Reading a minibinder interface on a green algal dioxygenase

The target is an Fe2OG dioxygenase domain-containing protein from Chlorophyta, possibly a single domain of it, and the binder is a 70-residue minibinder.

Target sequence: MQPQDGGFSPAVRDLLYERTGVDYDSCLINFYEDGKCGMRYHVDPLYGKWTPHQAVVSLGDTRTFIFREISDYDSRWLYRVSNGDMVHMFGDCQDRLQHCIRVERRADDAGPRMSLVFKQRIRGEDGAFLLP

Starting binder: MVRQIDLSALPSPSPSAGYSEEDVEDDGEPIVTGDRPAIWRIPRARLERALGISTADLIARAREELAAEQ

The target's site includes strand segments at C27–Y32 and G84–M89, a loop at G7–S9, a helix bearing L15, E18 and R19, and a nonpolar patch around F31, L59 and M114. All structures and changes in binding described here are computed, not measured. Every mutation is in the binder, and each variant is built on and compared with the current lead, the best design so far.

Is L7→E a neutral change as far as binding goes? Prediction: No, it is strongly beneficial. In the binder's loop, leucine rests against target G7, F8, C27 and I29. Glutamate keeps most of that packing and adds hydrogen bonds to target S9 and to the backbone of F8 and S9. A carboxylate can accept bonds that leucine cannot, which probably explains the gain. This variant becomes the current lead.

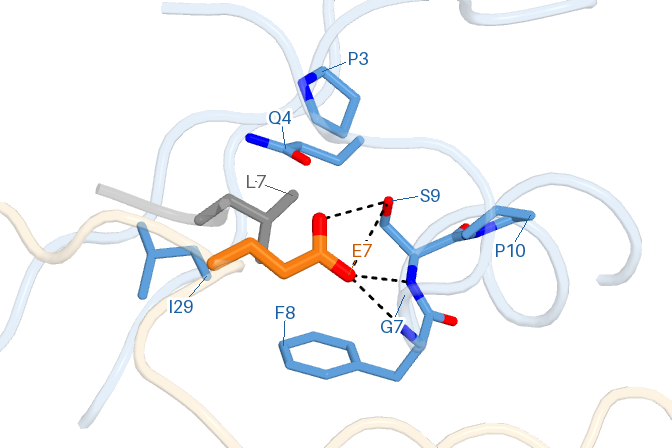
L7→E near target G7, F8, S9 and I29, with the old side chain gray, the new one orange and target residues blue. Dashes in these pictures mark polar contacts in a single prediction; the description keeps to bonds found in a majority of the models.

How do D6→M, P13→Q and A38→V together alter the way the binder recognises the target? Prediction: Recognition worsens greatly. Previously unengaged, loop position 6 now meets target M1 and I29, and strand residue V38 reaches target F90. However, Q13 gives up proline's contact with target F8, and the binder shifts, pulling E7 off F8. That loosened loop may outweigh the new packing, though no single mutation can be blamed.

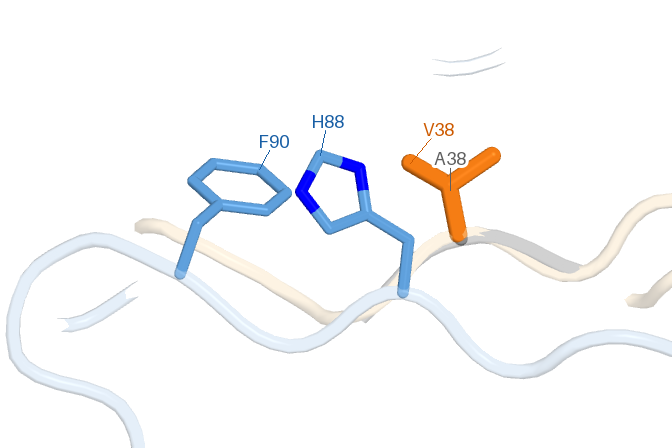
A38→V beside target H88 and F90.

Is binding preserved in the variant with E7→V, R36→E and L66→E? Prediction: No, it is sharply reduced, and no reliable bound arrangement emerges. Valine cannot make E7's side-chain hydrogen bonds, and a charge replaces the helix leucine lying on target F31. Either could be costly, while loop residue R36 only grazed target F90 beforehand.

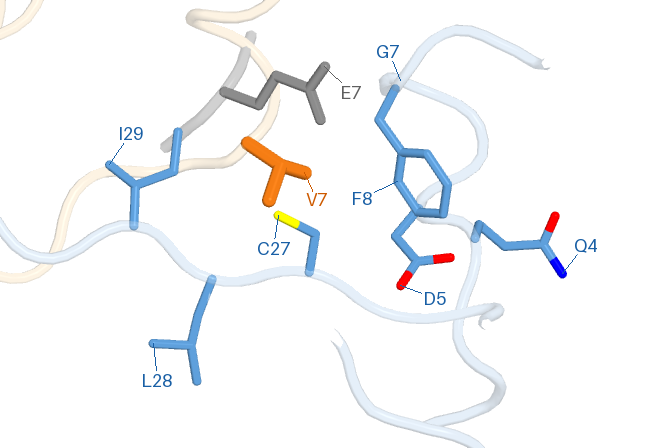
E7→V near target G7, F8, C27 and I29.

Does the R63→N variant gain or lose affinity for the target? Prediction: It loses a great deal. From the binder's second helix, arginine forms a salt bridge with target E33 and leans on P112. Asparagine, shorter and uncharged, contacts target F31 instead. The lost charge pair is the likely cause.

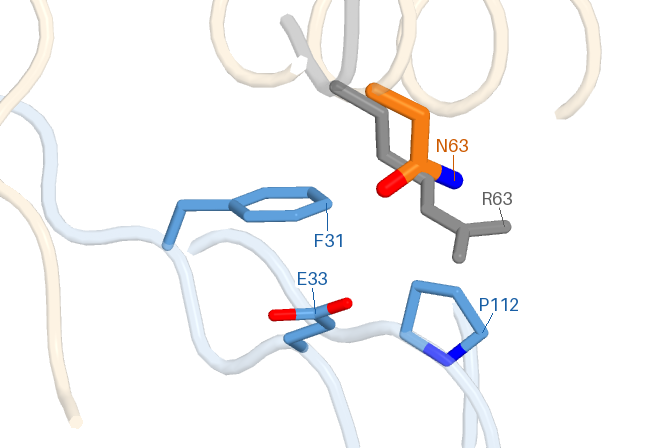
R63→N with target F31, E33 and P112.

Would I5→L with R36→H make the binder better? Prediction: Probably not; it looks about the same. In the first strand, leucine keeps isoleucine's backbone hydrogen bond and packing with target I29 but loses F31. H36 trades a glancing contact with target F90 for packing on W77. The lead stands.

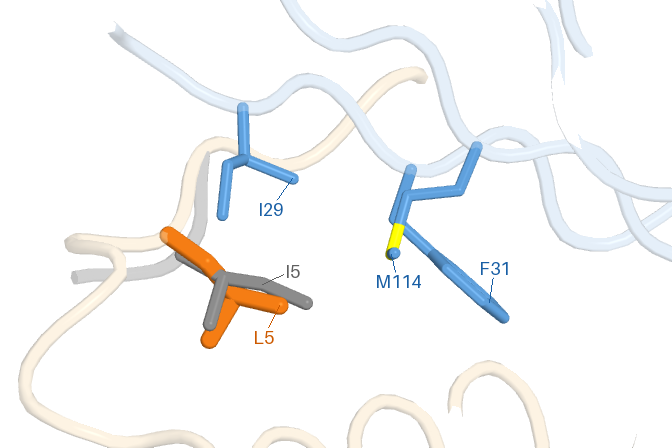
I5→L beside target I29, F31 and M114.

Is the combination A38→V, I39→L and I42→R neutral for binding? Prediction: No, it is very detrimental, leaving no dependable model of the complex. All lie in the binder's third strand, where A38 and I42 bond through the backbone to target H88 and G84, and I39 rests on target Y79 and V87. Arginine may suit I42's nonpolar spot by target V57 poorly, but its effect is not isolated.

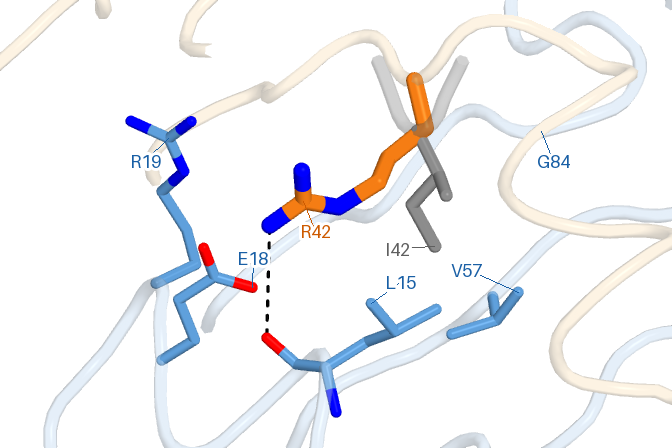
I42→R near target L15, E18, R19, V57 and G84.

How does R36→H alone alter recognition of the target? Prediction: Recognition is essentially unchanged. Arginine only brushes target F90, and histidine brushes F90 and R96. In this lead, the loop side chain seems to contribute little, and the mutation is not kept.

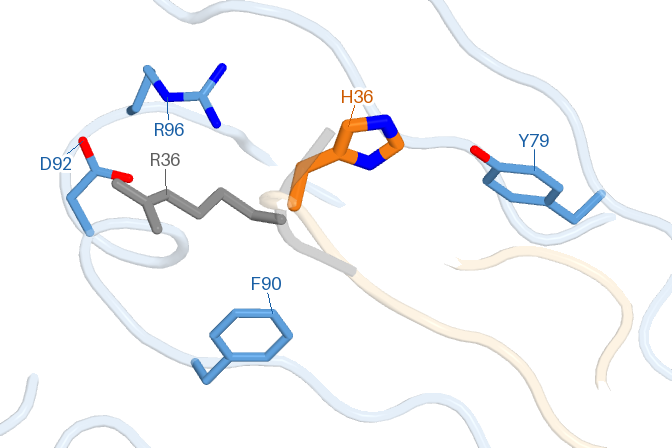
R36→H near target Y79, F90, D92 and R96.

Is binding preserved with Q4→S, D26→E and L51→K? Prediction: No, it is greatly reduced. Position 4 loses its faint contact with the target strand, and position 26 has no lasting contact either way. In the first helix, L51 sits against target F8 and L59, which lysine hardly reaches, and the binder shifts. A charge on this greasy surface is a plausible culprit, though untested alone.

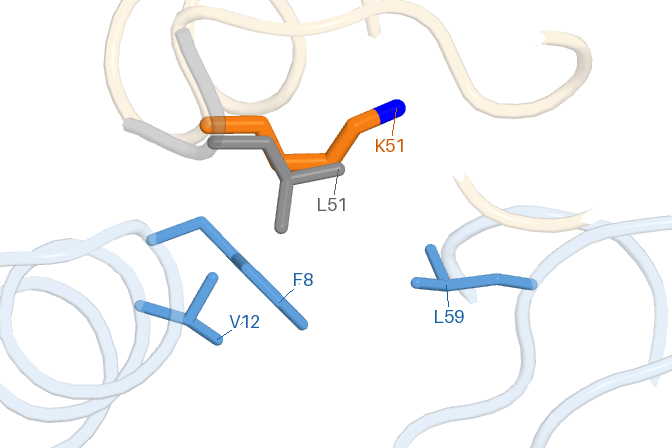
L51→K with target F8, V12 and L59.

Does the R46→G variant gain or lose affinity? Prediction: It loses heavily. This arginine in the first helix pairs with target E18, whereas glycine merely skims target L15. Losing the salt bridge probably matters, and glycine's flexibility may also weaken the helix.

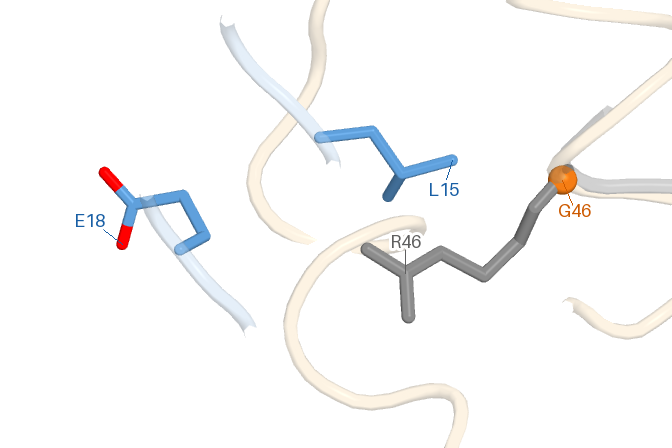
R46→G beside target L15 and E18.

Would T55→S make the binder better? Prediction: Probably not; it looks unchanged. In the second helix, serine loses threonine's packing against target N83 but keeps the hydrogen bond to it. The methyl group appears dispensable, and the lead retains T55.

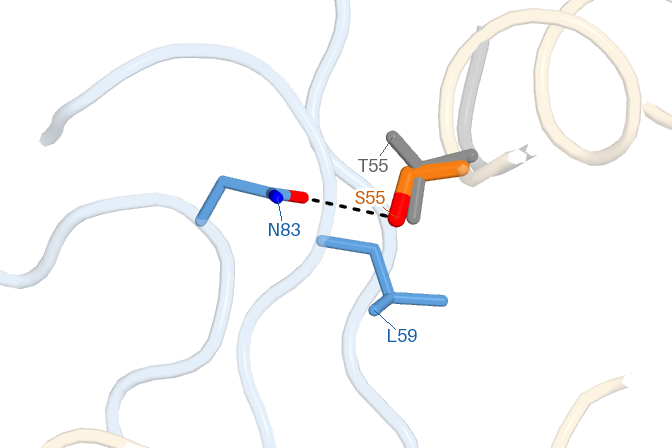
T55→S near target L59 and N83.

Is R46→I with A62→M a neutral change? Prediction: No, it is detrimental. I46 packs against target L15 but cannot pair with E18. In the second helix, M62 adds target M114 to alanine's contact with F31, while the binder shifts and E7 loses its bond to the target's F8 backbone. The result fits a need for arginine at 46, although the bulkier methionine may contribute.

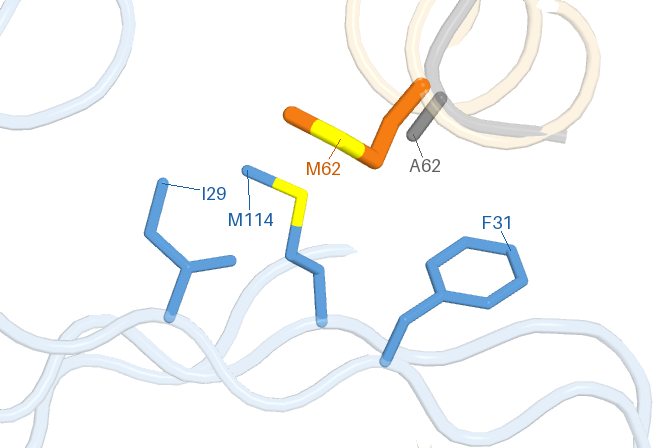
A62→M with target I29, F31 and M114.

How do D6→S, D27→E and P37→A alter recognition? Prediction: Recognition improves. Loop position 6 stays unengaged, and E27 just reaches target R19. At the start of the third strand, alanine keeps proline's contact with target F67 and exchanges L97 for M89. Neighbouring R36 gains a backbone hydrogen bond with target F90 and packs against C93. Removing proline's ring may let the backbone settle, but the credit is shared. All three mutations enter the current lead.

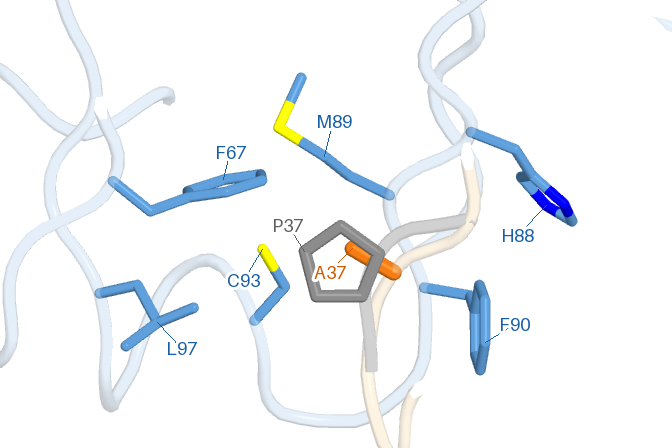
P37→A among target F67, M89, F90, C93 and L97.

Is binding preserved with R3→Y and L58→V? Prediction: No, it is reduced. In the first strand, tyrosine keeps the backbone bond to target F31 and adds packing there. In the second helix, the shorter V58 retains target M114 but loses F8, and E7's hydrogen bonds to target F8 and S9 disappear. A weaker hold on that loop may explain the drop.

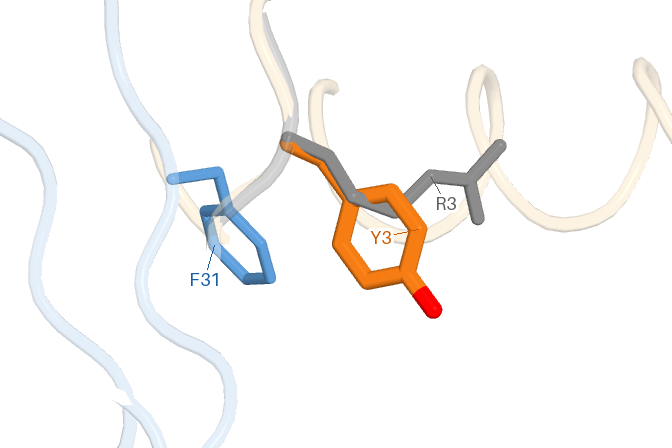
R3→Y beside target F31.

Does the variant with I5→T and I59→V gain or lose affinity? Prediction: It gains affinity. T5 keeps the backbone bond to target I29 but sheds the packing on I29 and F31. In the second helix, V59 keeps target L59 and P112 and swaps F31 for M114. The binder shifts, bringing T55 and L58 onto target L59, while E7 loses its bonds to S9. Smaller side chains may let the helix seat better. This becomes the current lead.

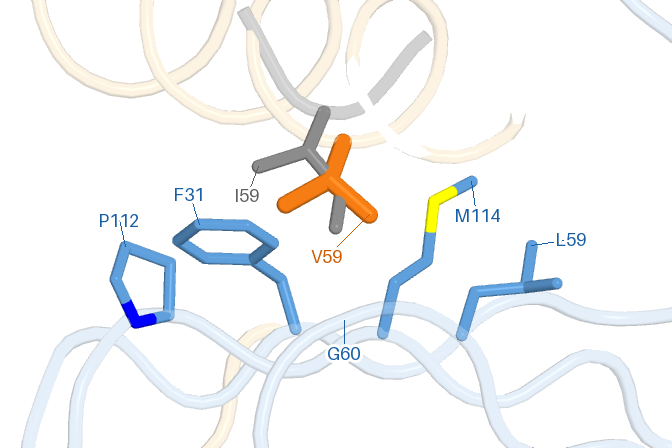
I59→V among target F31, L59, P112 and M114.

Would T5→L, D35→N and R36→H make the binder better? Prediction: Probably not; it looks worse. L5 restores packing on target I29, and loop residue N35 makes only light contacts around F90. R36 by now forms a salt bridge with target D92, which histidine reduces to a hydrogen bond, and the binder shifts. A swap that was neutral earlier may cost more once arginine has a partner, though the other mutations could be responsible.

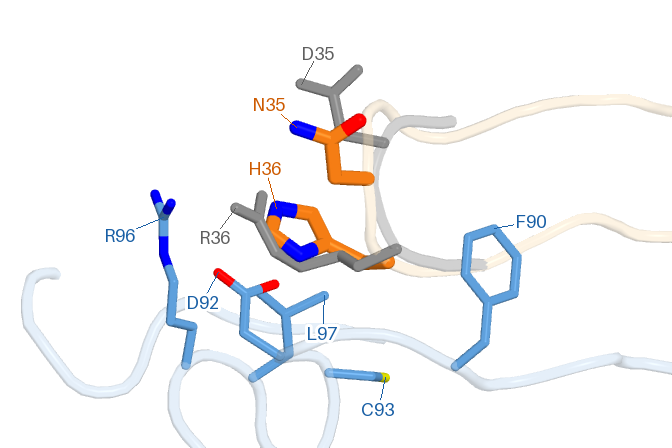
R36→H and D35→N near target F90, D92, C93, R96 and L97.

Is V59→I a neutral change as far as binding goes? Prediction: No, it is detrimental. Isoleucine regains target F31 and keeps P112 but loses L59 and M114. The binder shifts, and T55's hydrogen bond to target N83 breaks. This lone reversal shows that valine is preferred alongside T5, perhaps because the extra carbon displaces the helix.

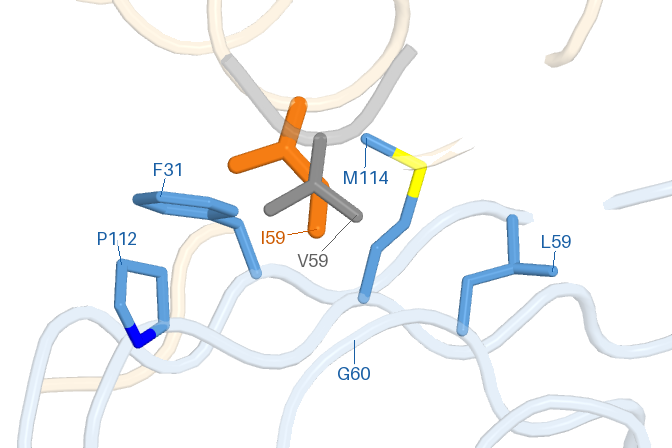
V59→I among target F31, L59, P112 and M114.

The best design overall carries I5→T, D6→S, L7→E, D27→E, P37→A and I59→V. It is predicted to bind far better than the start, with a confidently modelled interface.

Final binder: MVRQTSESALPSPSPSAGYSEEDVEDEGEPIVTGDRAAIWRIPRARLERALGISTADLVARAREELAAEQ

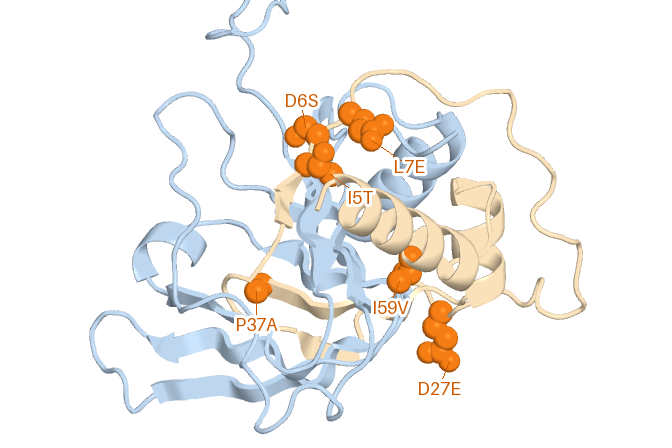
The final complex, with the target pale blue, the binder pale orange and side chains that differ from the start as orange spheres.

The predictions favor a binder that pairs its backbone with the target on two fronts: binder positions 3 and 5 with target F31 and I29, and 36, 38, 40 and 42 with target F90, H88, M86 and G84. They favor arginines at binder positions 46 and 63, facing target E18 and E33, and less certainly at 36, facing D92. Glutamate is preferred to leucine at 7, although its early hydrogen bonds are not evident in the final complex.

The favored packing uses nonpolar side chains at binder positions 39, 42, 51, 58 and 66, with valine rather than isoleucine at 59. Alanine at 37 and threonine at 5 are supported only in combination, and either threonine or serine serves at 55, opposite target N83. The predictions discourage removing the paired arginines at 46 and 63 and, on evidence from combined mutations, placing charges at 42, 51 or 66.